Side-chain substitutions at the interface of a minibinder with RsfS

The starting design was a helical minibinder of 66 residues, modelled with its first and fourth helices against the ribosomal silencing factor RsfS of a Planctomycetota bacterium.

Target sequence: MPDETPEPRRLNCSSRQLALYAAARMLDKGGEDVAVLALVPGTRIFDYIVLASGRSERQTTTLAAEVYHFCKRHQIPHRPVEGAQGWRVVDCFDVVVHAFTEEQRAYYDLDHLWSDAETLDLARELPLLPPVDDDEDTAG

Starting design: EKKKFKNLDPFAKVILRHLIRSGPEEVYEIFGGLDSFDDMMDYLNSMDEEEALKKIKDIVKYFERR

Computed backbone of the complex, before any changes:
Amino acid sequence: MPDETPEPRRLNCSSRQLALYAAARMLDKGGEDVAVLALVPGTRIFDYIVLASGRSERQTTTLAAEVYHFCKRHQIPHRPVEGAQGWRVVDCFDVVVHAFTEEQRAYYDLDHLWSDAETLDLARELPLLPPVDDDEDTAG
Amino acid sequence: EKKKFKNLDPFAKVILRHLIRSGPEEVYEIFGGLDSFDDMMDYLNSMDEEEALKKIKDIVKYFERR
Repeated sequence: MPDETPEPRRLNCSSRQLALYAAARMLDKGGEDVAVLALVPGTRIFDYIVLASGRSERQTTTLAAEVYHFCKRHQIPHRPVEGAQGWRVVDCFDVVVHAFTEEQRAYYDLDHLWSDAETLDLARELPLLPPVDDDEDTAG
Repeated sequence: EKKKFKNLDPFAKVILRHLIRSGPEEVYEIFGGLDSFDDMMDYLNSMDEEEALKKIKDIVKYFERR
């Protein structure tokens, strides 16, 4: 038995599941008013937008970093975190994640930009997510 | 100064990148024939923040209706 520790597997998930995992991770880190919007099929931009509020500019960085690290750990395609000053973006191609301060979110009002989007019912859908690897937070 | 609306910068970049991927000719026409990402960003950065936000939102609405 030369190999006793298998390599970690990448997470195989749909874009809808990725958006929901990102929302759940930000909720776990204290994100507020977390929303997932599904754009109308055929919109030709991206498929899902995840929005979350942080209580401070620092928390918006923490929220975005949590999503970035989740993607990196599970080998989900993503770009580096973008933004500054209380507005961070993680571009996961089909899913785009925004973390704002409450003030920035209210002022720019991106929640209502997507008037044809469906707002997902997180209370119903998050419990249905397949569990992820349970050693997720012990990495140093 | 050029940095007064930097808060929109990451939003503008992400939106523009995705729209160019999805419909590059439409984006280039909307920007009056500007044909590079950097030129489009410079254009947005040259205008007042409220004007830039409105323009970005109008472009998103255009693609959303397709």

On binder helix 1, F11 lay against target W87, H98 and L110, while V14 and I15 met target V96 and F46. Binder R17 formed salt bridges with target E82 and D91, and binder H18 hydrogen-bonded to the same aspartate. Helix 4 ran across target Y108, L113 and W114. All structures and changes in binding were predicted computationally, with no laboratory measurement. Each mutant was made from the best design so far, termed the template. Residues belong to the binder unless assigned to the target.

1. The combination of V14M, R17N, K57F and V60Y was expected to reduce affinity greatly. In the template, the valines rested on target V96, L113 and W114, and K57 bonded to the backbone of target Y108. The mutant could not be placed reliably, so crowding by larger side chains and loss of the R17 salt bridges remained only possible causes.

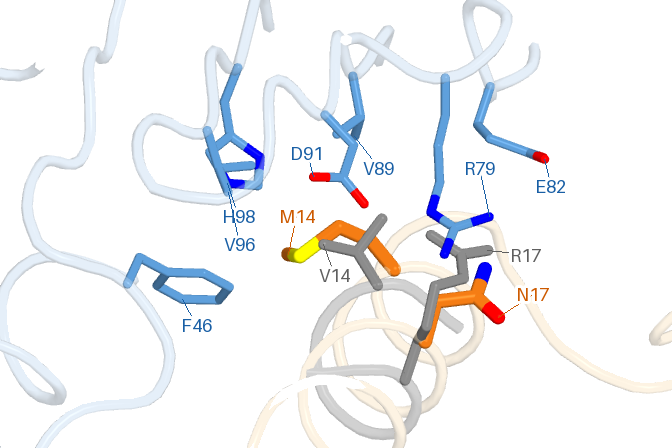
V14M and R17N, with old side chains in gray and new ones in orange, are shown beside target R79, E82, D91 and V96 in blue. Here and below, any dashes link polar atoms that lie close in one sampled model; the text follows the consensus of the predictions, so the two can differ.

2. With N7A, R17Q, E26L and K57R, a reduction in affinity was expected. Q17 still touched target R79 but formed no salt bridges with target E82 and D91, and L26 gave up the bridge to target R44. R57 reproduced the lysine's contacts, while A7 met target Y108. The lost charge pairs offered the likeliest explanation.

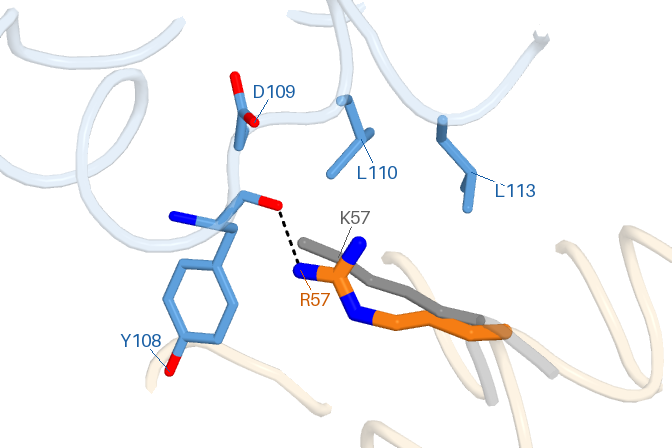
K57R is shown with target Y108, D109, L110 and L113.

3. Together, S22Y, E49M, V60D and E64Y were expected to reduce affinity sharply. No dependable binding geometry emerged. V60 had lain against target L113 and W114, where a carboxylate would probably shed water with little compensation, but its effect could not be separated from those of the other substitutions.

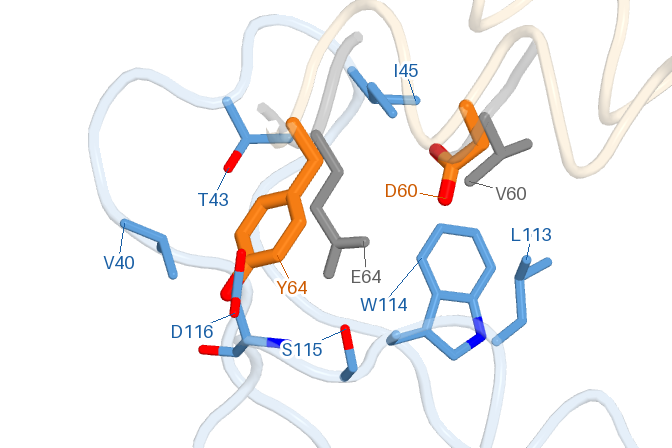
E64Y and V60D are shown near target L113, W114, S115 and D116, with the mutant laid onto the template's pose.

4. The pair P10H and R17H was expected to reduce affinity. P10 had touched target E82, G83 and V89, whereas H10 reached only the glycine. H17 stayed against target R79 without either salt bridge. Being shorter than arginine and mostly uncharged, histidine was probably a poor partner for this acidic patch.

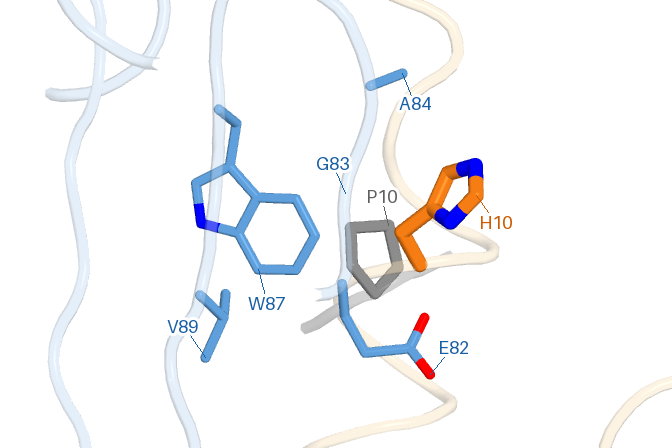
P10H is shown beside target E82, G83, W87 and V89.

5. Reduced affinity was expected of the mutant N7Q, L53H. Q7 made no persistent contact where asparagine had only grazed the target, and H53 stayed on target Y108. A polar ring may have suited that tyrosine less well than leucine did, but the contacts gave no clear explanation.

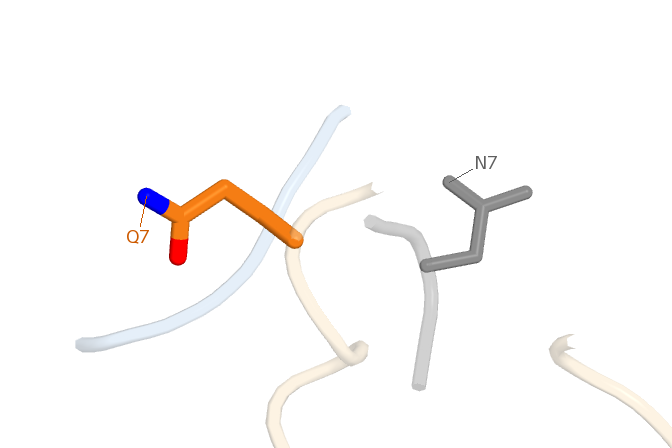
N7Q is shown with the old binder laid onto the new pose and no target residue near enough to draw.

6. Introducing I15M, K61A, E64D and R66F was expected to reduce affinity. M15 kept target F46 and added target I45 and W114, while F66 remained peripheral. A61 lost its hold on target L113 and S115, and D64 lost the backbone hydrogen bonds to target S115 and D116. The methionine's wider reach thus brought no net benefit in this combination.

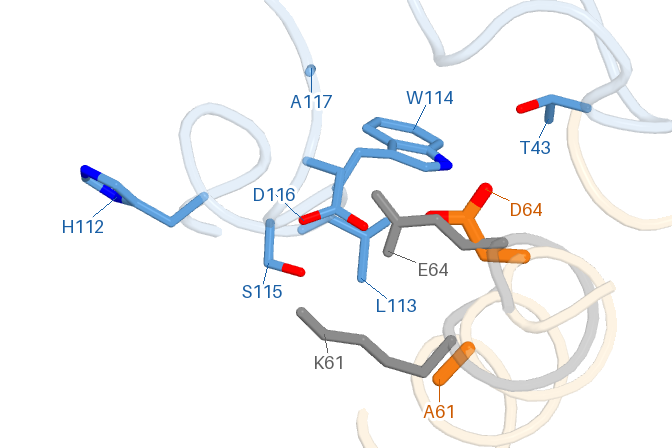
E64D and K61A are shown with target L113, W114, S115 and D116.

7. For L53N with F63H, the expectation was reduced affinity. N53 touched target Y107 as well as Y108, and H63 remained on target I45, while S22 lost its bond to the backbone of target R44. Both substitutions put polar groups where hydrophobic ones had been, which may have made similar contacts less favorable.

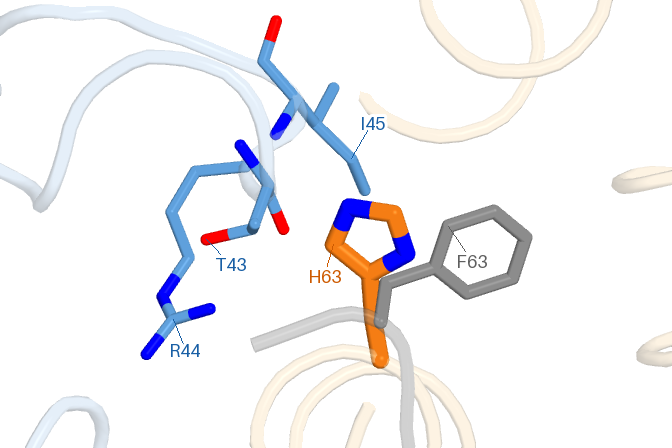
F63H is shown next to target T43, R44 and I45.

8. The mutant carrying R17K, R21Y, E26D and V60I was expected to have greatly reduced affinity. Its position on the target was uncertain, so new contacts could not be assigned. Although K17 and D26 preserved charge, these shorter side chains may have failed to reach the original salt-bridge partners.

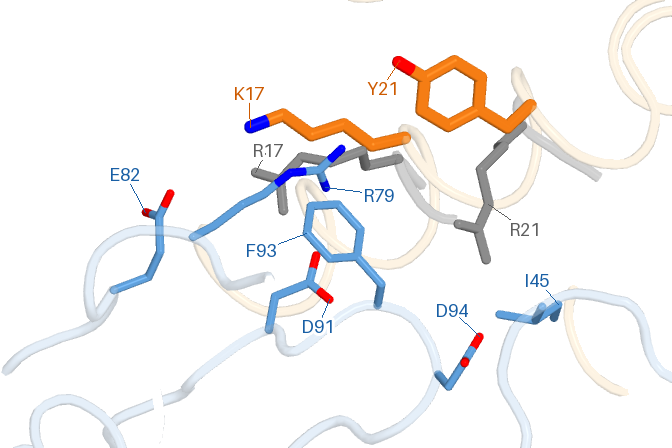
R17K and R21Y are shown with target R79, E82, D91 and F93.

9. The substitutions K4H and S22Y were expected to enhance affinity. Position 4 made no lasting contact before or after. Y22 gave up the serine's hydrogen bond to the backbone of target R44 but lay against both that residue and target I45. Elsewhere, F11 gained target W114 and V14 gained target F46, while F63 left target I45. Broader coverage of the target loop by the aromatic ring plausibly helped. Both substitutions entered the template.

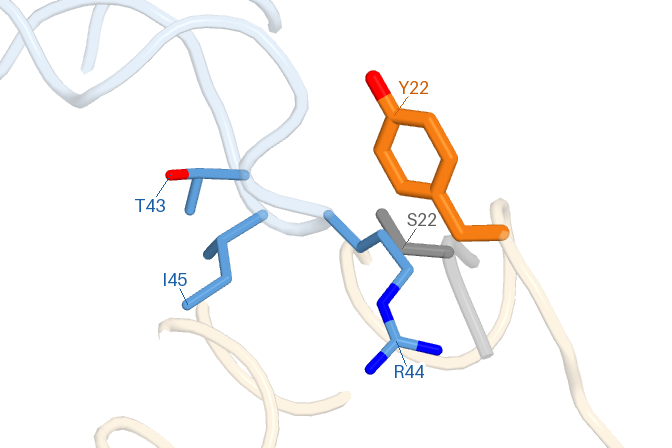
S22Y is shown beside target T43, R44 and I45.

10. Combining H18I, R21E, E50D and Y62A was expected to reduce affinity severely. H18 had hydrogen-bonded to target D91 and the backbone of target I45, whereas I18 offered only nonpolar contact with target I45 and F46. D50 gained a bond to target Y107, and E21 and A62 had little or no contact. The result suggested that position 18 needed a hydrogen-bond donor.

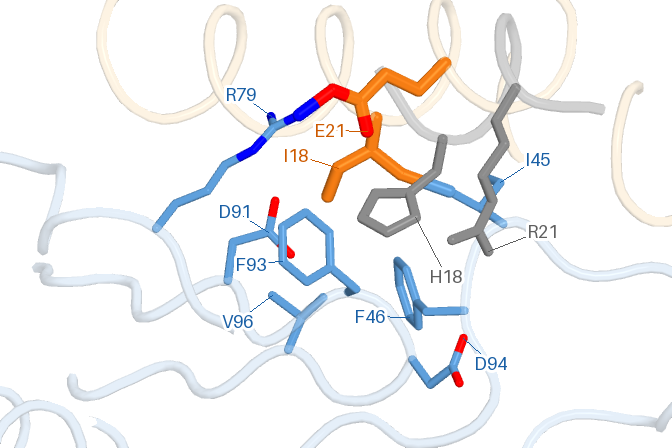
H18I and R21E are shown with target I45, F46, R79, D91 and F93.

11. From L8R, L19Q, K61A and E64A, a large reduction in affinity was expected. No trustworthy complex was obtained. L8 had rested on target W87 and Y108, and L19 on target I45, so placing charged or polar groups against these surfaces may have been costly. The share of the two alanines could not be determined.

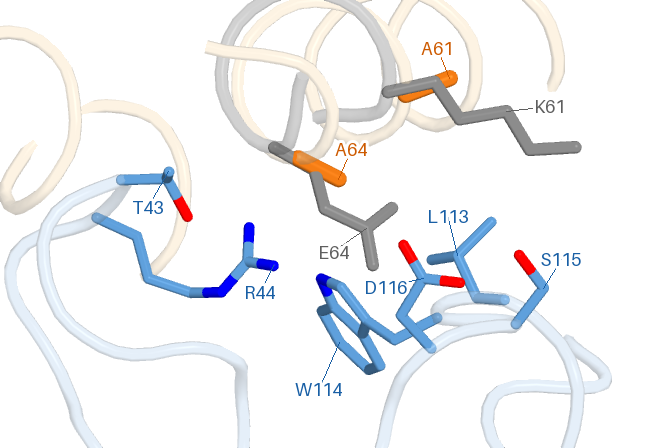
E64A and K61A are shown near target L113, W114, S115 and D116.

12. The set F11Y, Y22E, K57I and Y62E was expected to reduce affinity. Y11 kept target W87, H98 and L110 but exchanged target W114 for L113. E22 lost target I45, I57 lost the backbone bond to target Y108, and E62 stayed off the interface. An added hydroxyl in the largely hydrophobic site around position 11 was one plausible penalty.

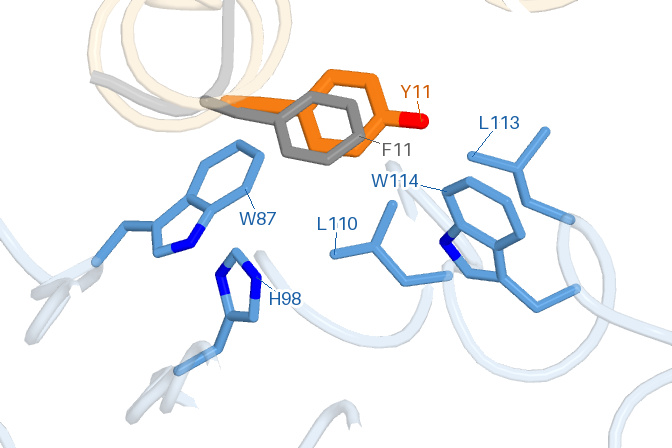
F11Y is shown among target W87, H98, L110, L113 and W114.

13. Pairing L8A with F11W was expected to reduce affinity greatly. A8 no longer reached target W87 or Y108, and W11, like the tyrosine before it, touched target L113 instead of W114. Lost leucine packing, a poorer fit of the larger ring, or both could have been responsible.

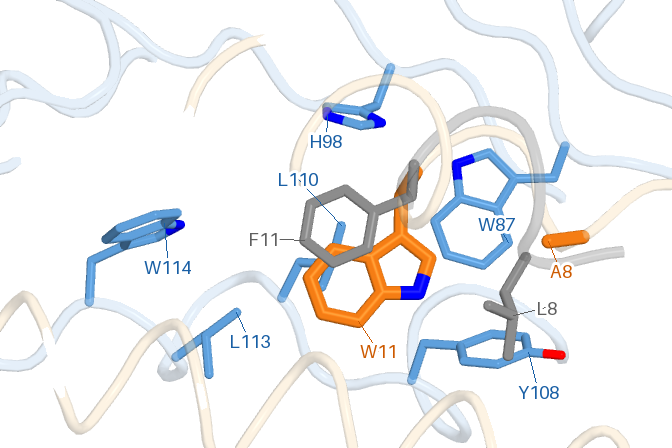
F11W and L8A are shown with target W87, Y108, L110, L113 and W114.

14. V60Y and E64Q were together expected to reduce affinity. Y60 kept the valine's partners, added target I45 and hydrogen-bonded to target W114, while Q64 made only glancing contact. However, V14 lost target F46 and Y22 lost target R44, suggesting that the bulky tyrosine was accommodated at the expense of helix 1.

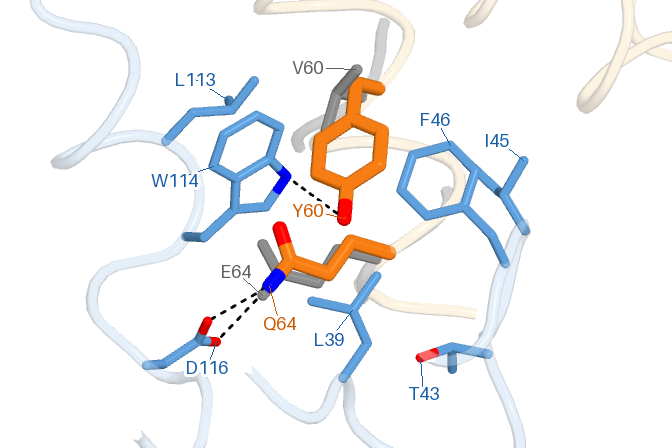
V60Y and E64Q are shown near target I45, L113, W114 and D116.

15. With K2N, P10G, H18R and K61V, enhanced affinity was expected. R18 retained the bond to the backbone of target I45, added one to the backbone of target F93, and formed a salt bridge with target D91. N2 stayed clear of the target, and G10 and V61 only brushed it. Meanwhile, N7 engaged target W87 and Q104, and F63 regained target I45. Arginine's charge and multiple donors were the probable source of the gain, although H18R was not tested alone. All four substitutions were carried forward.

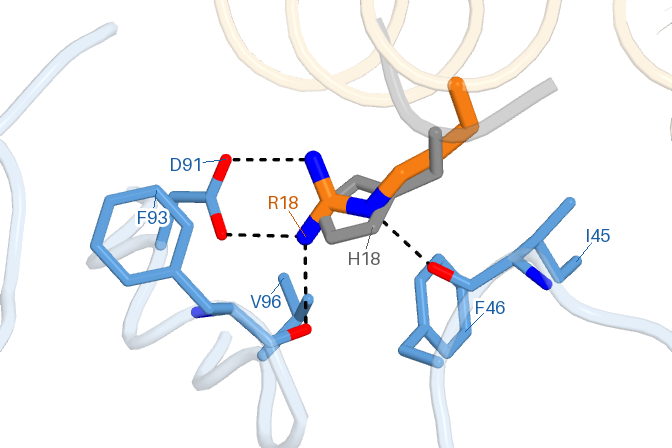
H18R is shown with target I45, F46, D91 and F93.

16. The double substitution R17K and F63V was expected to reduce affinity strongly. K17 lost the salt bridges to target E82 and D91 yet remained near the positive target R79, which R18 now also approached. V63 scarcely reached target I45. Positive charge alone therefore seemed insufficient at position 17, where arginine's broad guanidinium group could span both acids.

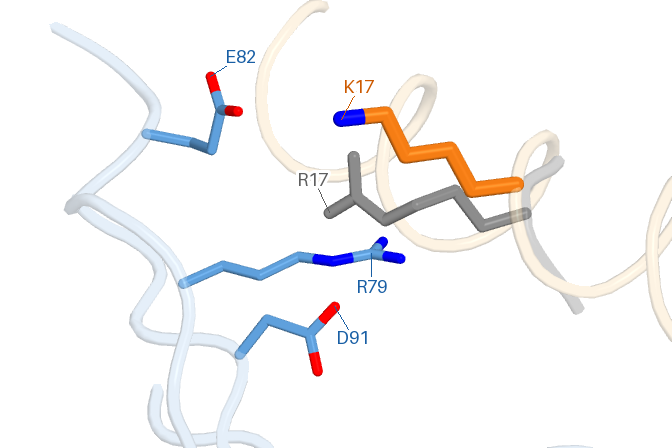
R17K is shown beside target R79, E82 and D91.

17. Y22N, L53R, F63I and E64D were expected to leave affinity about unchanged. N22 largely withdrew from target R44, while I63 touched target R44 and I45 and bonded to the former through its backbone. R53 kept target Y108 and bonded to the backbone of target Y107, and D64 bonded to target W114. These gains may have balanced packing lost at F11 and I15. The template was kept as it was.

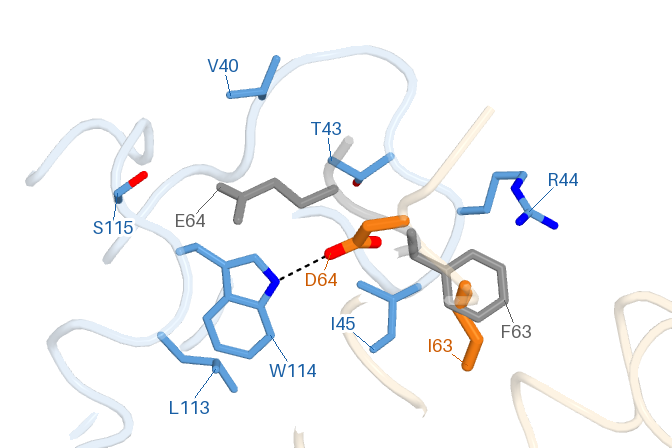
E64D and F63I are shown with target R44, I45 and W114.

18. The substitutions N7P, K13S, E26A and E64A were expected to enhance affinity. N7 had touched target W87 and Y108 and bonded to target Q104, whereas P7 rested against target Q85, Q104 and Y108. Positions 13 and 26 had little or no contact either way. A64 lost its contacts with target W114, S115 and D116, but also removed a negative charge near that aspartate. A stiffer loop or reduced repulsion may have helped, though neither was isolated. All four substitutions were retained.

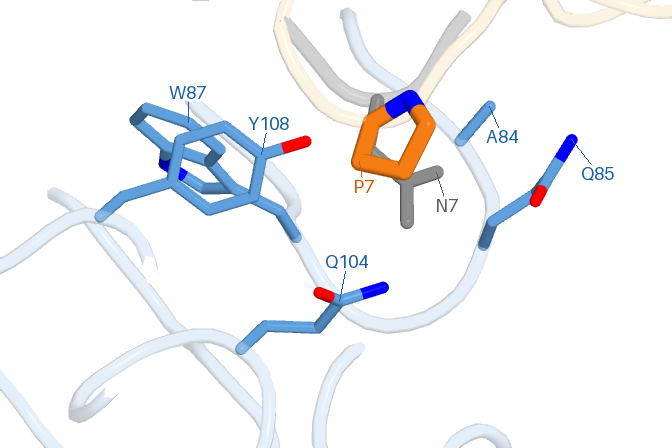
N7P is shown near target Q85, W87, Q104 and Y108.

Mutant 18 was the best design overall, with a confidently modelled interface and a predicted affinity far above that of the start. It carried K2N, K4H, N7P, P10G, K13S, H18R, S22Y, E26A, K61V and E64A.

Final design: ENKHFKPLDGFASVILRRLIRYGPEAVYEIFGGLDSFDDMMDYLNSMDEEEALKKIKDIVVYFARR

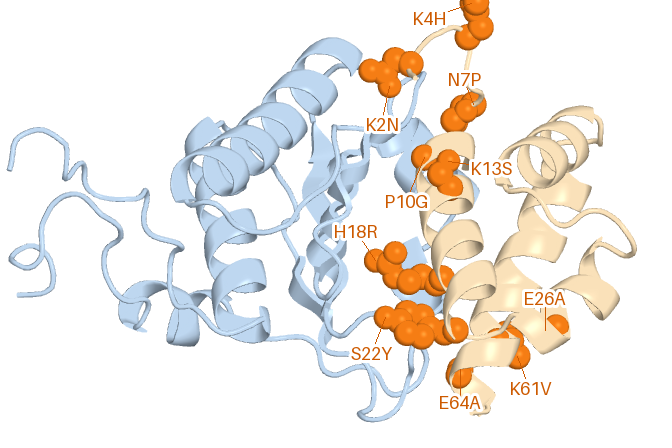
The whole final complex is shown with the target in pale blue, the binder in pale orange and the side chains that differ from the start as orange spheres.

Because every mutant combined substitutions, preferences at single positions remained inferences. The predictions favored two arginines on helix 1, with R17 bridging target E82 and D91, and R18 engaging target D91 and nearby backbone. Beside them they favored a hydrophobic face, comprising L8 on target W87, F11 among target W87, H98, L110 and W114, and V14 and I15 on target F46. P7 and Y22 flanked this face, although the tyrosine could be replaced when other contacts were gained. On helix 4, E49, L53 and K57 held target Y108, a compact V60 met target L113 and W114, and a large hydrophobic residue at 63 covered target I45. The polar contacts of E26, K61 and E64 appeared dispensable.

The predictions disfavored every mutant that replaced R17, even with lysine, as well as those that removed the donor at 18, replaced L8, enlarged F11, or put bulk or charge at 60. Added contacts did not by themselves raise expected affinity, and the favored designs all preserved the R17 salt bridges and the hydrophobic anchors L8, F11 and V60.